The binder covered a patch on YciH, a stress response translation initiation inhibitor from Gammaproteobacteria, made up of a short helix near the N-terminus, neighboring loops and part of a strand. Leucines and prolines lined much of it, with basic side chains at one edge.

The target sequence: MKPSSPLARSLPVRVGRETKGRGGKGVTLVTGLPLAPAQLEELARRFKRRCGSGGTVRGNTIEIQGDHRDELVAELIALGYAAKRSGG

The starting design, a 94-residue minibinder: SEKFFEFAKDILKEFTEILKRMGVDDVEPLLRILRKAGSPDELISVLERLVKKLKDKEDIKEILENFIKFLKESDSEEARFFIRKIEEMIKLLD

Modelled complex:
Amino acid sequence: MKPSSPLARSLPVRVGRETKGRGGKGVTLVTGLPLAPAQLEELARRFKRRCGSGGTVRGNTIEIQGDHRDELVAELIALGYAAKRSGG
Amino acid sequence: SEKFFEFAKDILKEFTEILKRMGVDDVEPLLRILRKAGSPDELISVLERLVKKLKDKEDIKEILENFIKFLKESDSEEARFFIRKIEEMIKLLD
Repeated sequence: MKPSSPLARSLPVRVGRETKGRGGKGVTLVTGLPLAPAQLEELARRFKRRCGSGGTVRGNTIEIQGDHRDELVAELIALGYAAKRSGG
Repeated sequence: SEKFFEFAKDILKEFTEILKRMGVDDVEPLLRILRKAGSPDELISVLERLVKKLKDKEDIKEILENFIKFLKESDSEEARFFIRKIEEMIKLLD
């Protein structure tokens, strides 16, 4: 699932974490992906397999249970995205 | 100069189409403006409107900084004009 163009490669992709509750789910959040919904679902399945965790797609956000920020940043960079860890 | 204008126009068209694909509303009028645009001021106006549709200031800043990088590949007075206008937009985020 590579970015479709040089511009898409340059757009910011963020990998953050949210703890349980309204702002505190214990999940890793990937936002800003320049992908259509079907592509997001495919990428989410790939992340779930790699992380060994459950997950879902919500709007443009991929959610993966647990803290997988560093692993997912590395994978997104390997795919060609401008991915960075966000938050603390 | 005309080559630079078309390059800048194509970048904005692609950016607008990406935002549409990501689910950003009401971008179609901006695509129509871009197809007919004949001046640098029209392109800057569209970019300002696109940025207003985004919410995260750090994402906006990174996007605008990346546009500057693309434009710096061209060493022309028109490119410098666009870069100055984009730098003004970044200042307003602060």

All structures and binding effects here were computed, and only experiments could confirm them. Binder helices 1 and 4 faced the target, and each step was compared with the baseline, the best design up to that point.

The first step was F67→T in helix 4, where the phenylalanine rested against target L7. The edit was predicted to be very harmful, and no reliable bound structure emerged. A small, polar threonine probably could not cover the leucine as the ring had. The starting design remained the baseline.

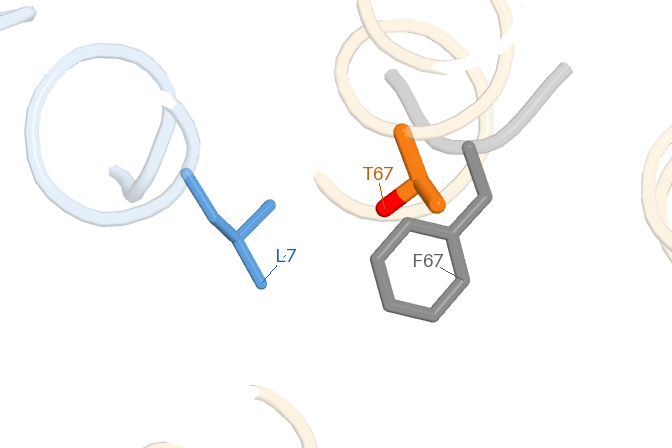
F67→T beside target L7, with the old side chain in gray, the new one in orange and target residues in blue. The close-ups each come from a single predicted structure, whose polar contacts are dashed; the text counts only contacts that most of the models share.

F15→L, in helix 1, replaced a ring that lay against target L11. Predicted binding was reduced. The leucine only grazed target L7 and L11, and binder F67 lost its contact with L7, suggesting that the larger ring also supported the packing around it.

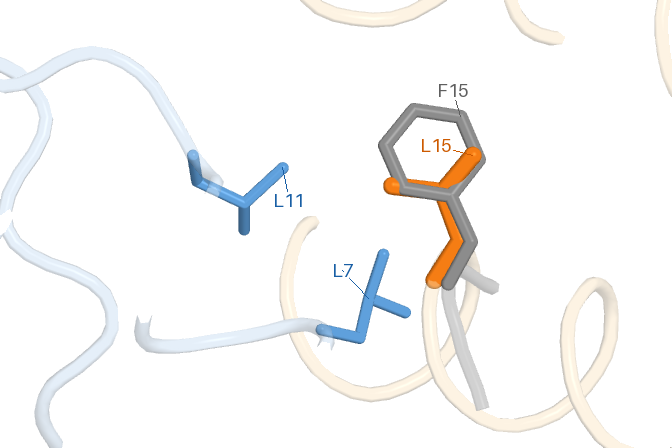
F15→L with target L7 and L11.

Next came E62→Q in helix 4. The glutamate touched target P12 and formed a salt bridge with target R14. The change was predicted to destabilize the complex severely, and the binder could not be placed with confidence. Glutamine is about the same size but neutral, which points to the charge as the missing ingredient.

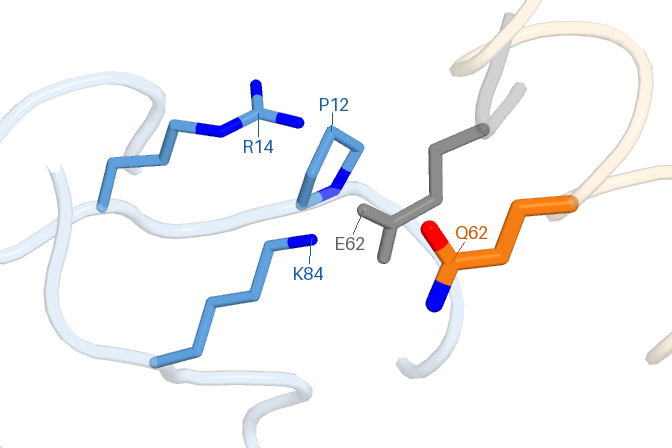
E62→Q with target P12, R14 and K84.

One turn away, D59→M changed an aspartate that also touched target P12 and paired with R14. Predicted affinity was lower. Methionine lay against both residues, while binder D56 picked up a salt bridge to R14 and binder E62 one to target K84. These new pairings apparently did not make up for the one lost at position 59.

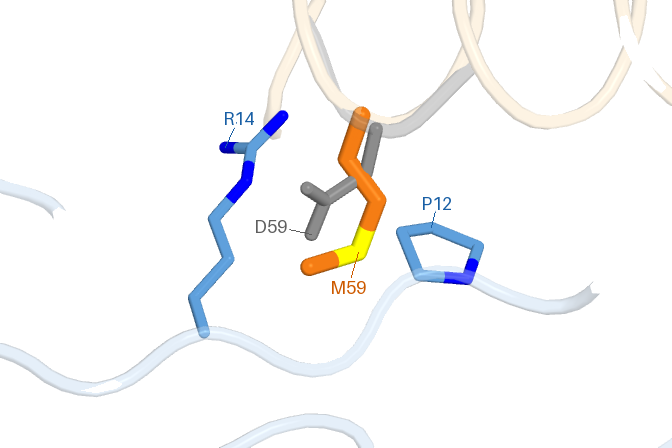
D59→M with target P12 and R14.

F67→I and F70→E together replaced the helix 4 rings that contacted target L7. The pair was predicted to be strongly deleterious and gave no dependable binding mode. Less hydrophobic cover and a new charge beside a leucine could each be costly, but their effects could not be separated.

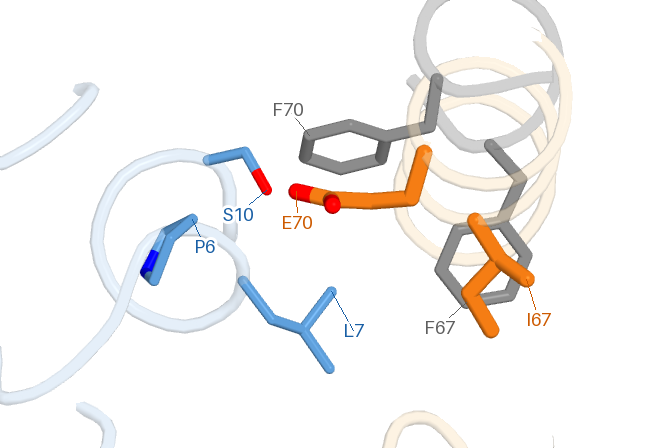
F67→I and F70→E with target P6, L7 and S10.

D56→N altered a binder loop residue that had no lasting contact with the target. It was predicted to be helpful and became part of the baseline. The asparagine made no lasting contact either, so the interface offered no direct explanation for why removing this charge helped.

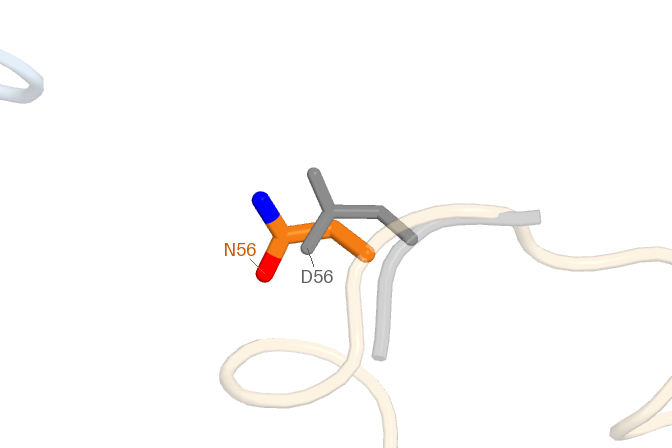
D56→N, with no target residue near enough to be shown.

D59→E lengthened the acid that sat against target P12 and bridged to R14. Predicted binding was sharply reduced, with no trustworthy placement of the binder. The charge was unchanged, so the extra methylene may have put the carboxylate in a less useful position.

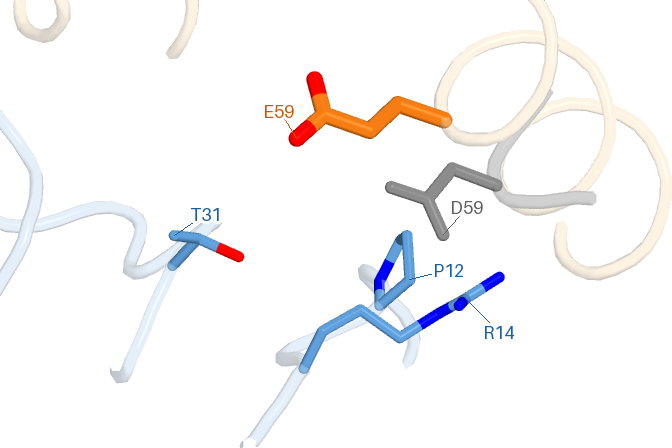
D59→E with target P12, R14 and T31.

In helix 1, R21→Q replaced an arginine that, in the current baseline, only brushed target S4 and the stretch from P34 to P37. This was predicted to stabilize the complex, and the edit was kept. Glutamine settled against target A36, and binder E62 gained a salt bridge to target K84. A shorter, neutral side chain plausibly suited this uncharged loop better than a long, charged one.

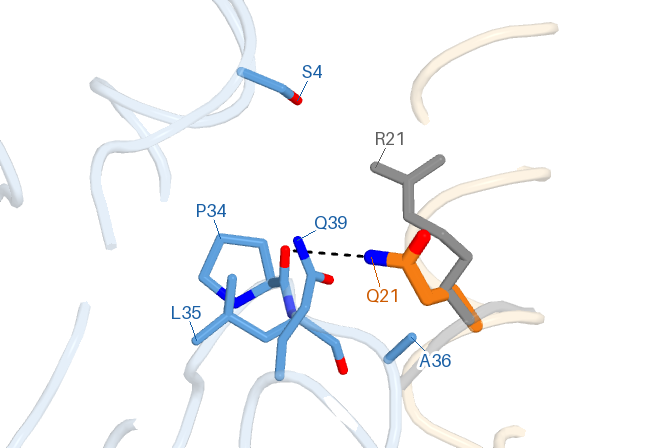
R21→Q with target S4, P34, L35, A36 and Q39.

The next step combined E6→R, at a helix 1 position with no persistent target contact, and D59→F, at the aspartate beside target P12 and R14. Together they were predicted to be harmful. R6 stayed clear of the target, while F59 touched P12 and G32 but offered R14 no charge. Binder E62 gained contact with P12, and binder M22 lost contact with target N60. The missing salt bridge was a likely cause, though an effect of R6 could not be excluded.

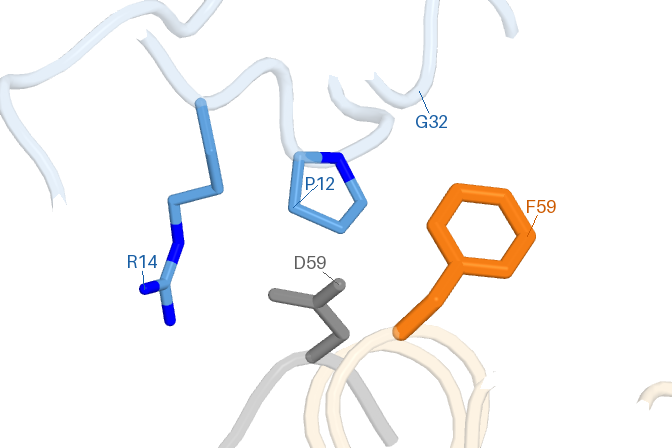
D59→F with target P12, R14 and G32.

I63→V and E73→K were both in helix 4, where the isoleucine lay against target L11 and P12 and the glutamate made no sustained contact. Predicted affinity was much lower. Valine kept P12 but no longer reached L11, and K73 did not engage the target. Binder E62 gained contact with P12 and lost its bridge to K84. Thinner packing on the leucine could explain the result, but the charge reversal may have contributed.

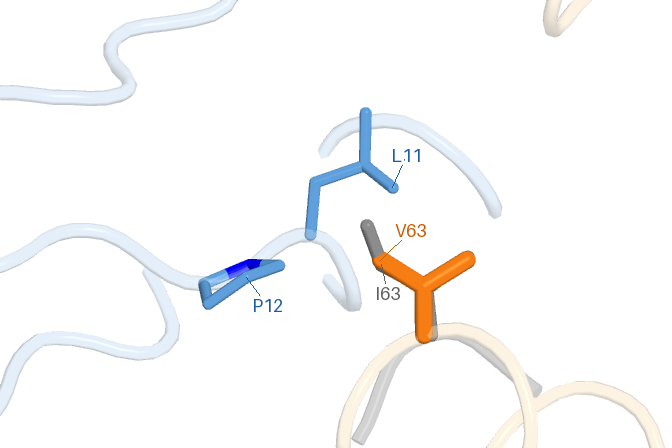
I63→V with target L11 and P12.

I63→F put a larger side chain at the same site against target L11 and P12. It was predicted to be highly deleterious. The ring contacted target L7 and L11 but left P12, while binder F15 gained L7 and binder M22 lost N60. Both valine and phenylalanine thus gave up part of what isoleucine touched, suggesting that shape mattered here as well as hydrophobicity.

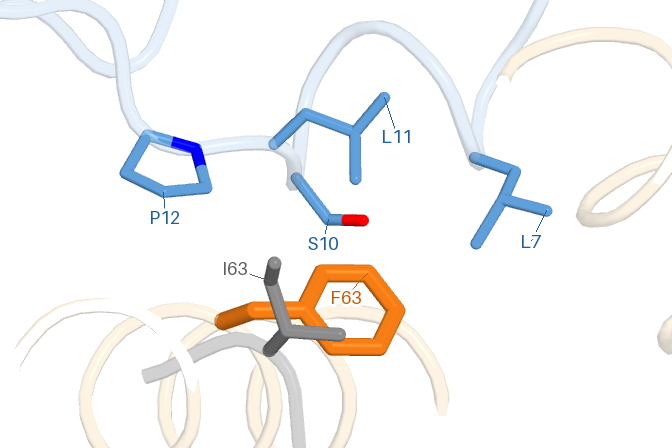
I63→F with target L7, S10, L11 and P12.

E58→Q was then paired with E62→D. Binder E58 only skimmed target R14, whereas E62 formed salt bridges with R14 and K84. Predicted binding was greatly reduced. Q58 still skimmed R14, and D62 held R14 and touched P12 but lost K84. Binder F70 also came away from target P6. The shorter acid may have lacked the necessary reach, although this step could not assign the loss to one edit.

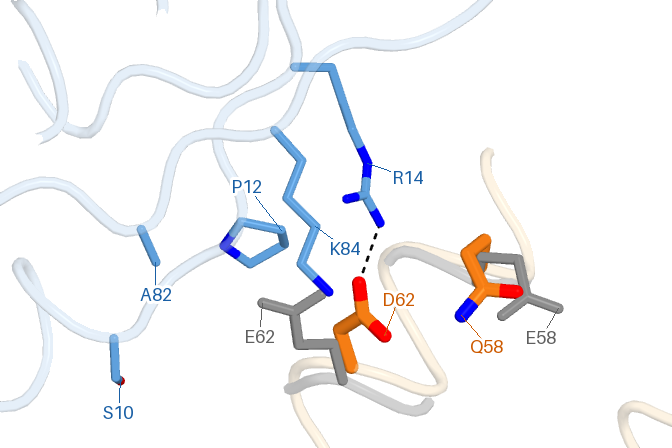
E58→Q and E62→D with target S10, P12, R14, A82 and K84.

Another step joined I11→L in binder helix 1 with E58→Q. The isoleucine had only marginal contact with target L7, as did the glutamate with target R14. The combination was predicted to be beneficial, and both edits entered the baseline. The new leucine packed against target L7, while Q58 had no regular target contact. Leucine branches farther from the backbone and favors helices, which may have improved the fit, but neither edit was tested alone.

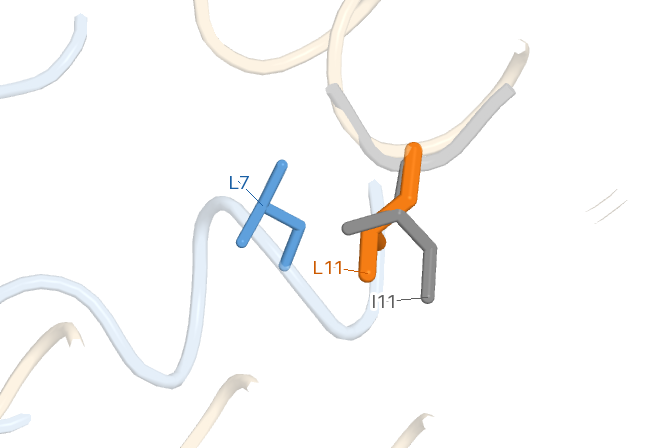
I11→L with target L7.

D59→F was tried by itself on this baseline, where the aspartate still touched target P12 and paired with R14. It was predicted to destabilize the complex substantially. The ring contacted only P12, which binder E62 now touched too, and binder F15 and M22 lost target L11 and N60, respectively. As with methionine, nonpolar contact seemed a poor substitute for the salt bridge.

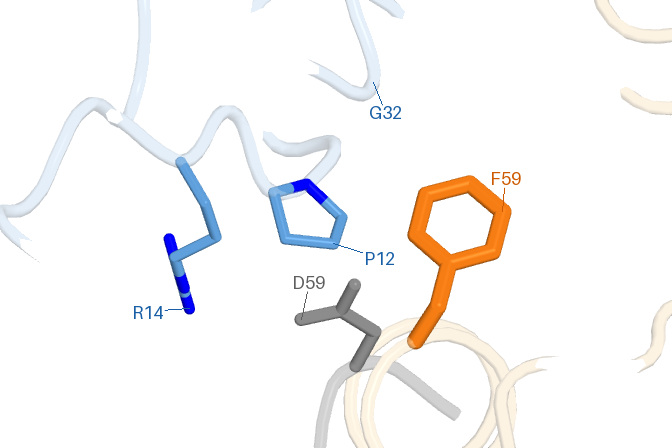
D59→F with target P12, R14 and G32.

D59→E was also revisited, again replacing the aspartate against target P12 and R14. Predicted affinity was lower. This time a bound structure was obtained, in which glutamate lay against both residues without forming the salt bridge. That supported the idea that the acid needed a particular length to pair with the arginine.

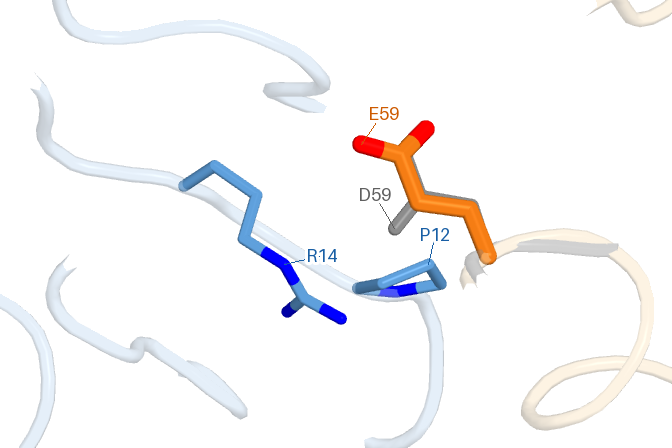
D59→E with target P12 and R14.

L31→K and E62→D changed a helix 2 leucine with no stable target contact and the glutamate that, in this baseline, bridged only to target R14. They were predicted to be very harmful, leaving the binding mode unresolved. Lysine might have disturbed the binder's own packing, adding to any cost of the shorter acid.

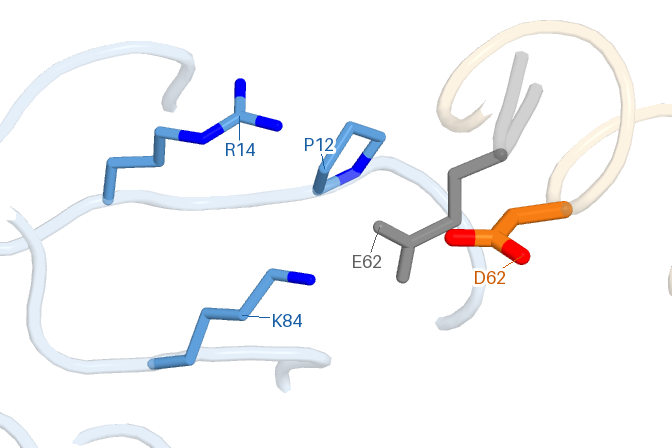
E62→D with target P12, R14 and K84.

E62→D alone shortened that same partner of target R14. Predicted binding was reduced. Aspartate kept the salt bridge, so the contacts did not account for the loss, though a less favorable geometry was possible. The penalty was smaller than with L31→K included, suggesting that the lysine had a cost of its own.

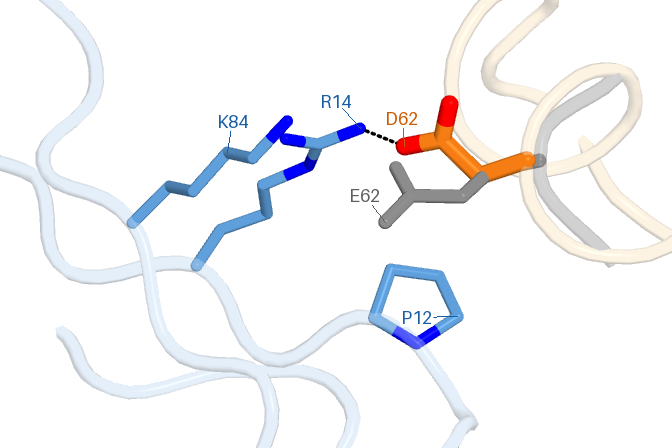
E62→D with target P12, R14 and K84.

The best design overall carried I11→L, R21→Q, D56→N and E58→Q. Its predicted binding was greatly improved over the start, and its interface was modelled with confidence.

The final sequence: SEKFFEFAKDLLKEFTEILKQMGVDDVEPLLRILRKAGSPDELISVLERLVKKLKNKQDIKEILENFIKFLKESDSEEARFFIRKIEEMIKLLD

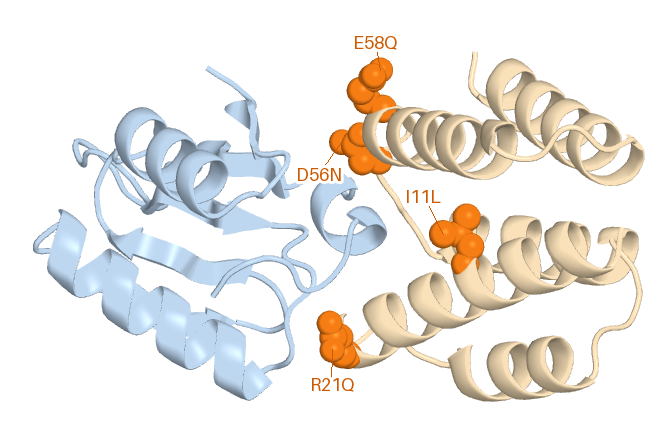
The whole final complex, with the target in pale blue, the binder in pale orange and the side chains that differ from the start as orange spheres.

The predictions favored close hydrophobic packing around target L7, L11 and P12. Binder L11, I18, F67 and F70 surrounded target L7, while binder F15, I18 and I63 covered target L11, with I63 also reaching P12. Phenylalanine was preferred at 15 and 67 and isoleucine at 63. Leucine at 11 was part of a favorable pair of edits, and F70 was never changed alone.

Along the target loop from G32 to A36, the models favored neutral Q21, which in the final design hydrogen-bonded to the P34 backbone and lay against L35 and A36. Binder M22 covered G32 to P34 and N60, and binder E14 and N66 hydrogen-bonded to target S5 and the S10 backbone, although these positions were not varied.

At target R14, the predictions favored acids of specific lengths, aspartate at binder 59 and glutamate at 62, while the nearby positions 56 and 58 accepted neutral amides. The changes to avoid, on these predictions, were neutralizing or resizing D59 or E62, shrinking the aromatic side chains on the target's leucines, and crowding position 63 with a ring.